Scientist: How does a binder cover exposed nonpolar side chains while also satisfying the lysines and polar groups around them? That is the problem at a mostly helical site on our target, an ABC transporter domain-containing protein from Treponema.

The target sequence is: MLELKNITFRYLKDKPIFEDFNLKLDTDKIIGLCGPSGFGKSTLAKLIAGYIKPLKGEILYNGKSFEKGYQKIQLIYQHPELAIDPLWHMHEVLSEGNEISQRVLKNMGIKEEWRERFPKELSGGELQRHSIARALGKGTEYIICDEITTMLDPISQASLWHGLIKEIKKRNIGLLVITHNLYLAEKICDSIIKLDKPC

The starting 78-residue minibinder is: QKKELEEFLEEAAIEVMVEFLEVDDDDDEDDELFEEVLEEMQEIVKKFDKKSPEKVLEEFEELLEKAEEKLEEKKKKQ

Structure prediction before any mutation:
């Protein structure tokens, strides 16, 4: 279980982003985190991944604290080009992390013809498929998706989520979906946490 | 009208995705049918981007009915 207990965080004094915030995510659940831009969604992703520390509270993995970069928790960014070395062939990008199964490559629609291409030769959706495939390497137990389809056309979005959800269901990977798209969240998530004010 | 068409396409594509996830049985033919349906939805939008959202919705409904018939036929064979 991934657990955030009584998290308090701010960048500016007297302007807390989170105050006594709690979240539980198990390996068989999909939880949506929804709200408009600027309500700390990306900050929460960084807190969970261990890139920044809370002012108060704890972040626990199976009841234990962890260091930055814990490989069982993967973060996928909105802009894949910021996480992919532009000078690498795509097969090198896929080889950077843990082993990726052929099932993952198939479910994410990774084409063999892309192996020798550079990132600039792929669409944003094609690049994002590679970021997701890397995050689905052996040993992953949690994935945090930070607006991962917001820049994509509707068809690419549906195709990408189909492949990702198939794989996480098969492996019982816990998923946190950070999105402003309530329709998507309502359709794929087991529960939704709204950071916005009540309607 | 362009904004309305995009909203319909997005919602329809998500609905198709959910329906195919509910039949999640690791069958490659179901994955191929899903991708075929998505490709046809894209073609419907390309052909009818000047048309009313109601007409586009009708085309999507016909496409989904056809896809469900193909899924039921495969289940009878198995």

Colleague: Every structure and outcome here is computed, with nothing measured at the bench. The binder lays its first two helices across the site, and the acidic stretch where they join faces target lysines. Residues I mention with numbers above 100 are the target's, and the rest are the binder's. Each round is compared with the parent sequence, the best design so far.

Scientist: What happens with Glu15→Met + Phe34→Glu?

Colleague: The pair is predicted to diminish binding sharply. In the parent sequence, Glu15 on helix 1 hydrogen-bonds to the target's Tyr183 and forms a salt bridge with Lys187, while Phe34 on helix 2 rests against Ser159 and His162. The variant cannot be placed reliably on the target. Losing either the charge pair or the aromatic packing could be responsible.

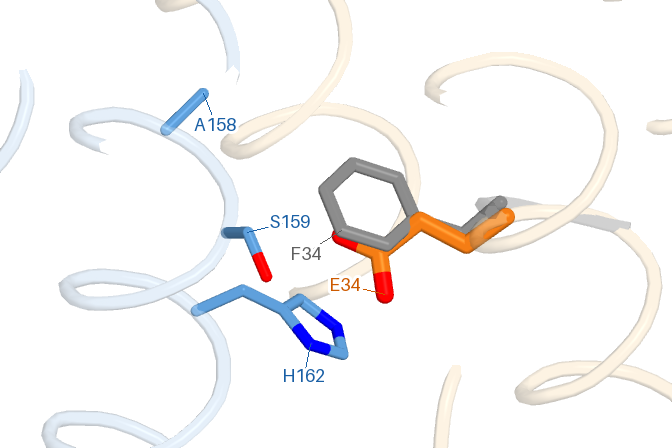
Binder Phe34→Glu near target Ala158, Ser159 and His162, with the old side chain gray, the new one orange and target residues blue. The close-ups each come from a single predicted structure, whose polar contacts are dashed; the discussion ignores those that don't recur across predictions.

Scientist: And Leu21→Tyr + Leu38→Ala?

Colleague: A large destabilization of the complex is predicted. Leu21 on helix 1 ordinarily fits against the target's His162, Ile165 and Lys166, and Leu38 on helix 2 covers Ile155, Ala158 and Ser159. No dependable arrangement emerges, so I can only infer that tyrosine crowds one patch or alanine leaves the other uncovered.

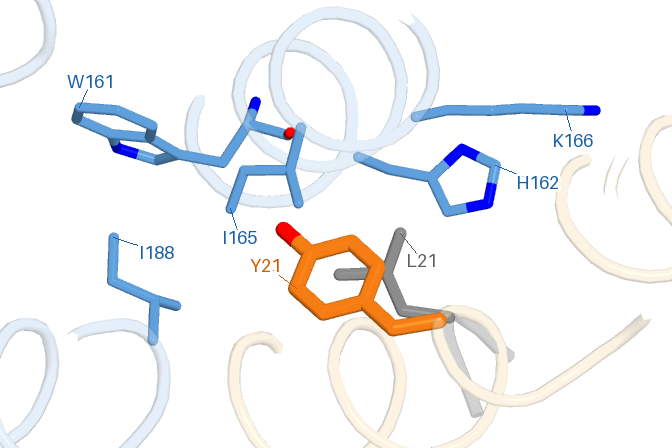
Binder Leu21→Tyr near target His162, Ile165 and Lys166.

Scientist: What about Met17→Leu + Asp31→Glu?

Colleague: This round is predicted to diminish binding. On helix 1, Leu17 retains methionine's contacts with the target's Trp161 and His162 but loses Ala158, and Leu9 slips away from Ile155. On helix 2, Glu31 preserves the salt bridge to Lys166, which also gains a hydrogen bond from the backbone of Asp25. Branched leucine may fit less well than flexible methionine, though its effect is not isolated.

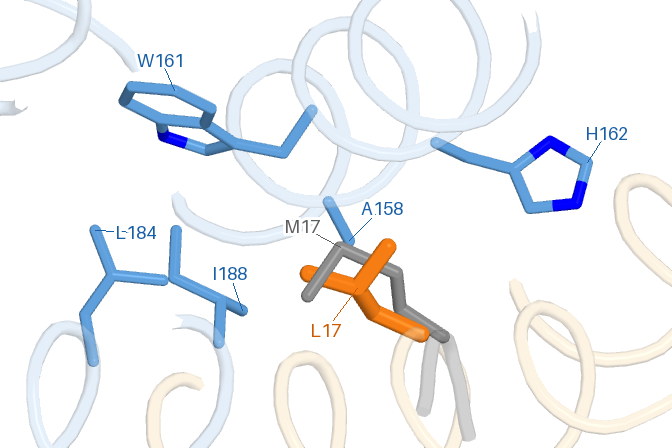
Binder Met17→Leu near target Ala158, Trp161 and His162.

Scientist: How does Ala13→Gln + Leu21→Met fare?

Colleague: It is predicted to destabilize the complex severely. Ala13 on helix 1 only grazes the target's Pro154, Ile155 and Ala158, and glutamine may need more room than that spot offers. Methionine might also fail to match leucine's fit against His162, Ile165 and Lys166. The modelled placement is too uncertain to show new contacts.

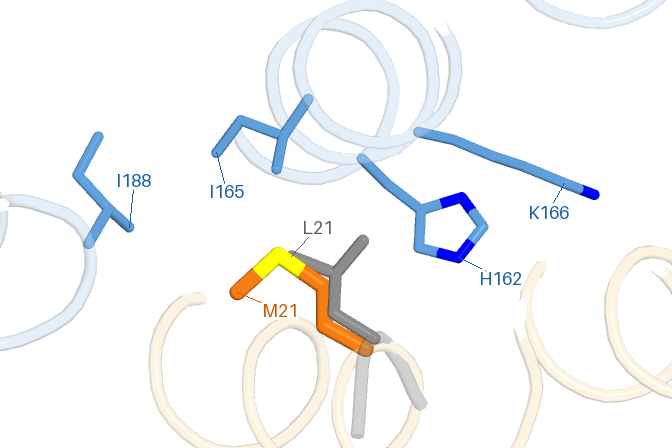
Binder Leu21→Met beside target His162, Ile165 and Lys166.

Scientist: What does Glu15→Asp + Asp30→Leu do?

Colleague: It is predicted to boost binding, and both substitutions enter the parent sequence. The shorter Asp15 keeps the hydrogen bond to the target's Tyr183 and the salt bridge to Lys187, and adds packing against the tyrosine. Position 30 on helix 2 has no lasting target contact either way, but leucine might favor the helix and ease repulsion in this acidic stretch. Either substitution could contribute.

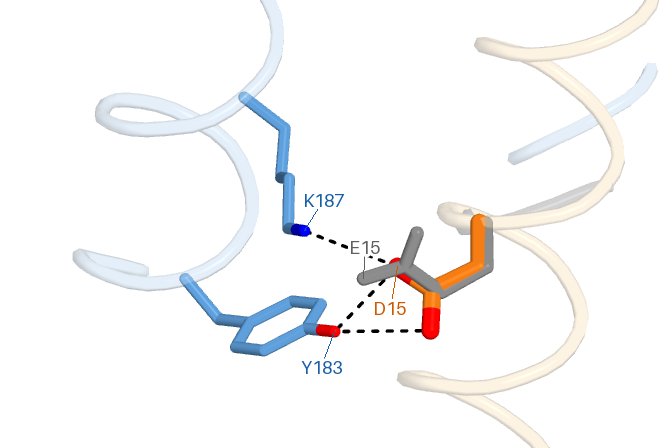
Binder Glu15→Asp beside target Tyr183 and Lys187.

Scientist: And Leu9→Gly + Met17→Trp?

Colleague: Predicted binding is greatly diminished. Tryptophan keeps methionine's partners and also reaches the target's Ile165, Leu184 and Ile188. However, glycine on helix 1 gives up leucine's hold on Pro154 and Ile155. Val18 also loses Lys187, Glu35 its hydrogen bond to Ser159, and Leu38 its contact with Ala158. The bulky ring may displace its neighbors, or glycine may loosen the helix. Extra contacts at one position need not make a better interface.

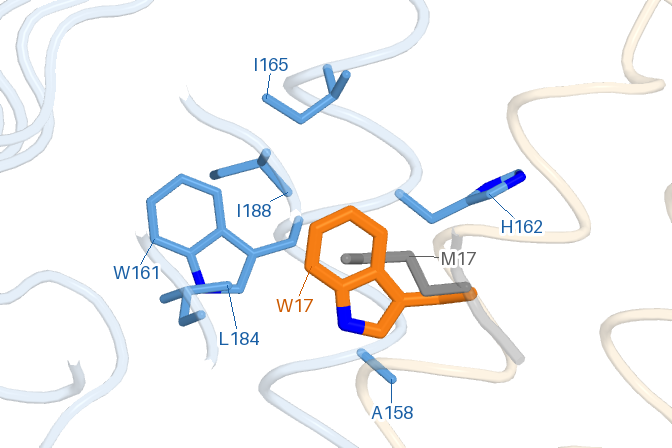
Binder Met17→Trp among target Trp161, His162, Ile165, Leu184 and Ile188.

Scientist: What comes of Lys55→Glu + Lys74→Trp?

Colleague: Together they are predicted to stabilize the complex, so both join the parent sequence. These helix 3 positions make no persistent target contact before or after. Elsewhere, Asp26 gains a salt bridge to the target's Lys166 and Met41 settles against Ile155, while the Glu35 hydrogen bond to Ser159 and the Leu38 contact with Ala158 disappear. A more negative binder might suit the site's lysines, but the contacts offer no direct explanation.

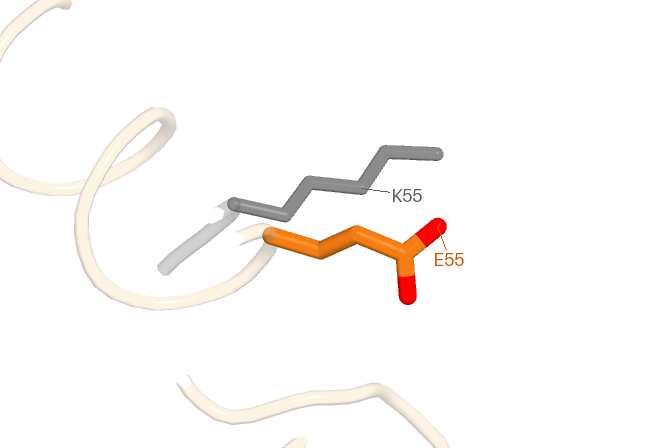
Binder Lys55→Glu, with no target residue near enough to be drawn.

Scientist: How about Phe34→His + Gln42→Phe?

Colleague: That combination is predicted to diminish binding steeply. His34 still meets the target's His162 but no longer Ser159, and Asp26 loses its bridge to Lys166. Further along helix 2, Gln42 brushes Asp153 and Ile155, whereas Phe42 finds no steady partner. As with Glu34, a more polar side chain may be a poor stand-in for phenylalanine, although neither appears alone.

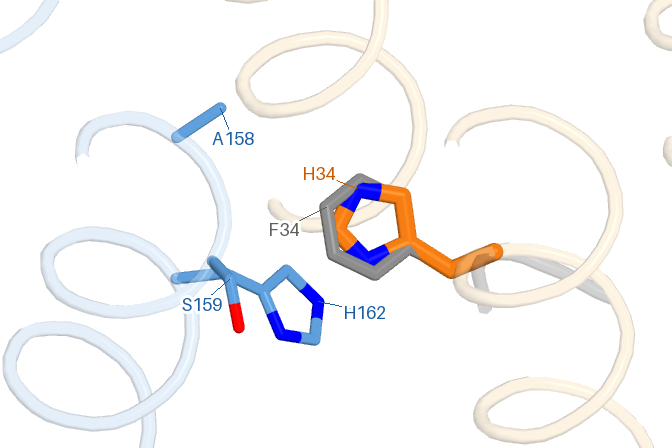
Binder Phe34→His near target Ala158, Ser159 and His162.

Scientist: What follows from Glu11→Gly + Asp15→Pro?

Colleague: The complex is predicted to be strongly destabilized. Both positions go from packing against the target's Tyr183 to skimming it, and the hydrogen bond and salt bridge of Asp15 vanish. Glu10 gains contact with Tyr183 but loses its hydrogen bond to Gln157, Ile14 gains Ala158, and Phe34 loses Ser159. Glycine and proline both tend to disrupt helices, which probably compounds the losses.

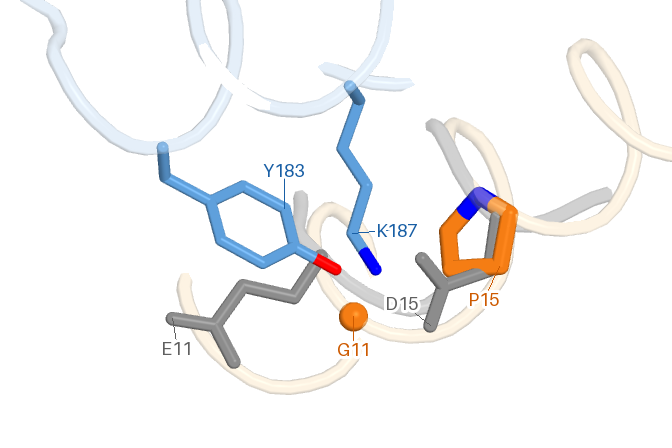
Binder Glu11→Gly + Asp15→Pro beside target Tyr183 and Lys187.

Scientist: And Asp26→Glu + Gln42→Glu?

Colleague: They are predicted to diminish binding. From the loop, Asp26 pairs with both Lys166 and Lys170 of the target, while the longer Glu26 lies against Lys170 and pairs only with it. Glu42 keeps a faint contact with Ile155 but leaves Asp153, perhaps through repulsion. The placement of a negative charge seems to matter as well as its presence.

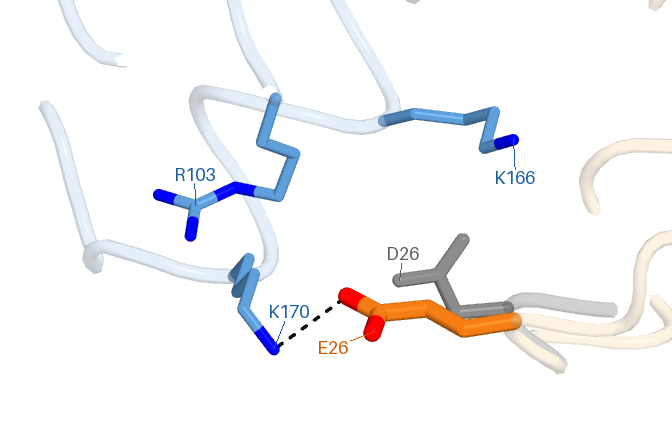
Binder Asp26→Glu near target Arg103, Lys166 and Lys170.

Scientist: What is the effect of Glu11→Asn + Glu35→Asp?

Colleague: Predicted binding is essentially unchanged, and the parent sequence stays. Asn11 lies against the target's Tyr183 as glutamate does, suggesting that this contact needs no charge. Glu35 on helix 2 only brushes Ser159 by now, so losing that touch with the shorter aspartate plausibly costs little.

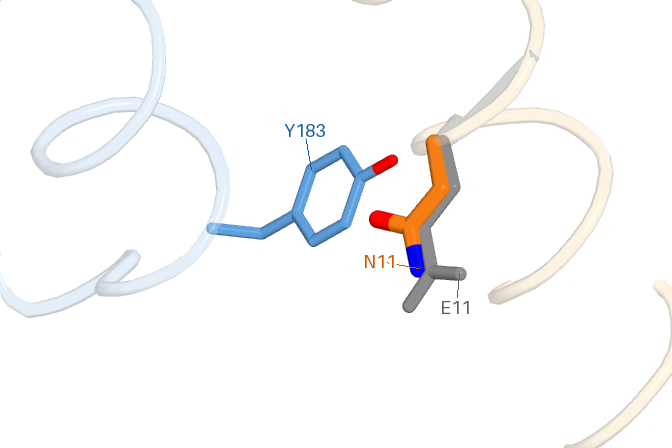
Binder Glu11→Asn beside target Tyr183.

Scientist: How does Glu10→Leu + Ala13→Glu compare?

Colleague: It is predicted to destabilize the complex greatly. Leu10 on helix 1 stays against the target's Pro154 but cannot make glutamate's hydrogen bonds to Gln157 and Asn181. Glu13 presses against Pro154 and Ile155 and hydrogen-bonds to the latter's backbone. Leu38 regains Ala158, but Phe34 loses Ser159 and Met41 loses Ile155. The missing polar bonds, crowding at position 13, or both may outweigh the gains.

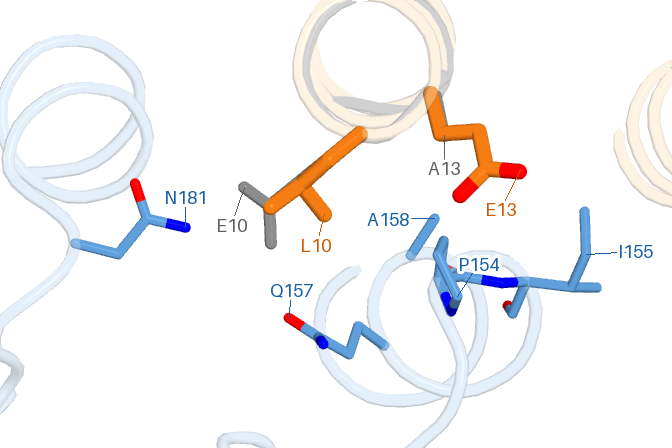
Binder Glu10→Leu + Ala13→Glu near target Pro154, Ile155, Gln157 and Asn181.

Scientist: What about Leu9→Tyr + Ala13→Thr?

Colleague: The complex is predicted to be about as stable as before, and neither is kept. Leu9 meets only the target's Pro154 in the current parent sequence, while Tyr9 also covers Ile155. Thr13 makes firmer contact with Pro154 than alanine does. Phe34 parts from Ser159 and Met41 from Ile155, so gains and losses may cancel.

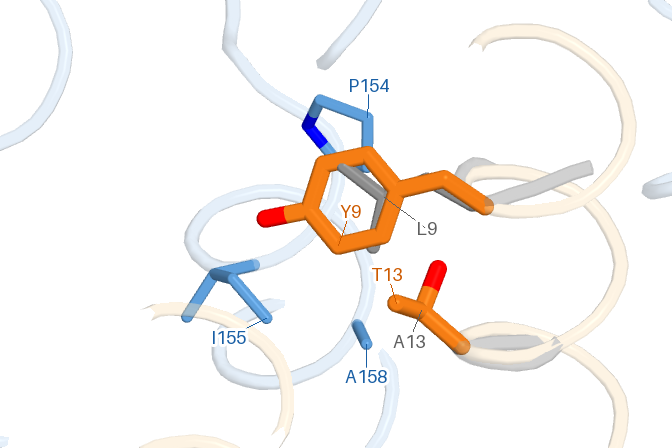
Binder Leu9→Tyr + Ala13→Thr near target Pro154, Ile155 and Ala158.

Scientist: And Met17→Leu + Asp31→Gln?

Colleague: Diminished binding is the prediction. Leu17 keeps the target's Ala158, Trp161 and His162 this time, while neutral Gln31 replaces the salt bridge to Lys166 with a hydrogen bond. The lost charge may matter. Yet Leu17 also fares worse alongside Glu31, which keeps the bridge, hinting at a preference for methionine without proving it.

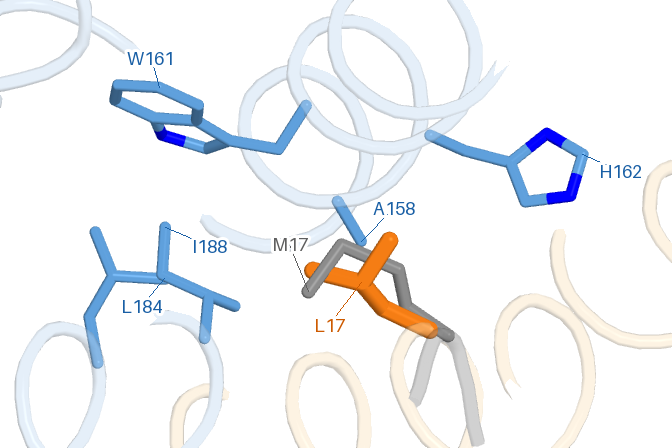
Binder Met17→Leu among target Ala158, Trp161, His162, Leu184 and Ile188.

Scientist: What happens with Leu9→Phe + Ala13→Val?

Colleague: Predicted binding stays about level, so the parent sequence stands. Phe9 adds the target's Ile155 to its Pro154 contact, and Val13 leans on Ile155, which alanine only grazes. Again Phe34 loses Ser159 and Met41 loses Ile155. An aromatic residue at 9 with a modestly larger one at 13 appears to be tolerated without net benefit.

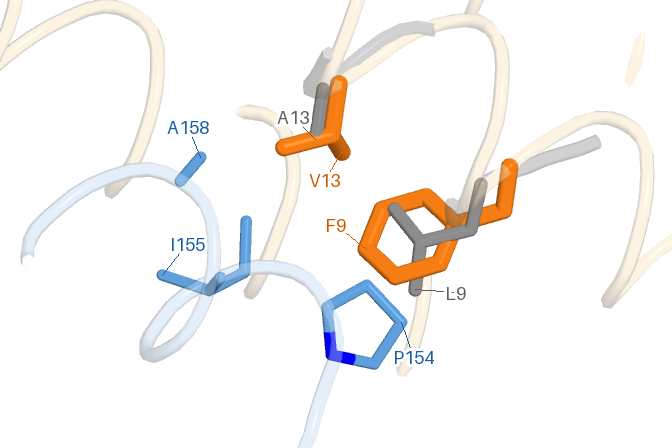
Binder Leu9→Phe + Ala13→Val near target Pro154, Ile155 and Ala158.

Scientist: Which design comes out best overall?

Colleague: The one carrying Glu15→Asp + Asp30→Leu + Lys55→Glu + Lys74→Trp, which together are predicted to boost binding over the start.

Its sequence is: QKKELEEFLEEAAIDVMVEFLEVDDDDDELDELFEEVLEEMQEIVKKFDKKSPEEVLEEFEELLEKAEEKLEEWKKKQ

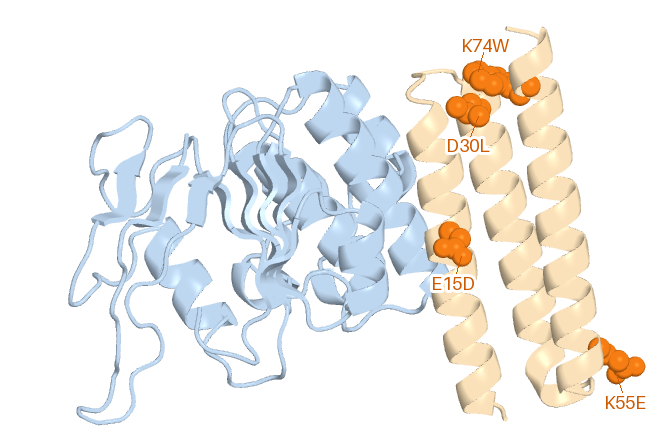
The whole final complex, with the target pale blue, the binder pale orange and side chains that differ from the start as orange spheres.

Scientist: So what does this target want from a binder?

Colleague: The predictions favor a well-fitted nonpolar center. Binder Ile14 meets the target's Tyr183 and Leu184, Met17 lies by Trp161, Leu21 and Phe34 meet His162, and Leu38 and Met41 cover Ile155. Around that center they favor well-placed acids: Glu10 for Gln157 and Asn181, Asp15 for Tyr183 and Lys187, Asp26 for Lys166 and Lys170, and Asp31 for Lys166. Asp28 pairs with Lys106, though like Ile14 and Met41 it is never varied.

There is some latitude for aromatic residues at 9, asparagine at 11, threonine or valine at 13 and aspartate at 35. Because the substitutions come in pairs, these individual preferences are inferences. With that caution, the predictions favor avoiding glycine or proline in helix 1, long polar side chains at 13, polar replacements for Phe34, changes of size or shape at 17, 21 and 38, and substitutions that separate the key acids from their partners.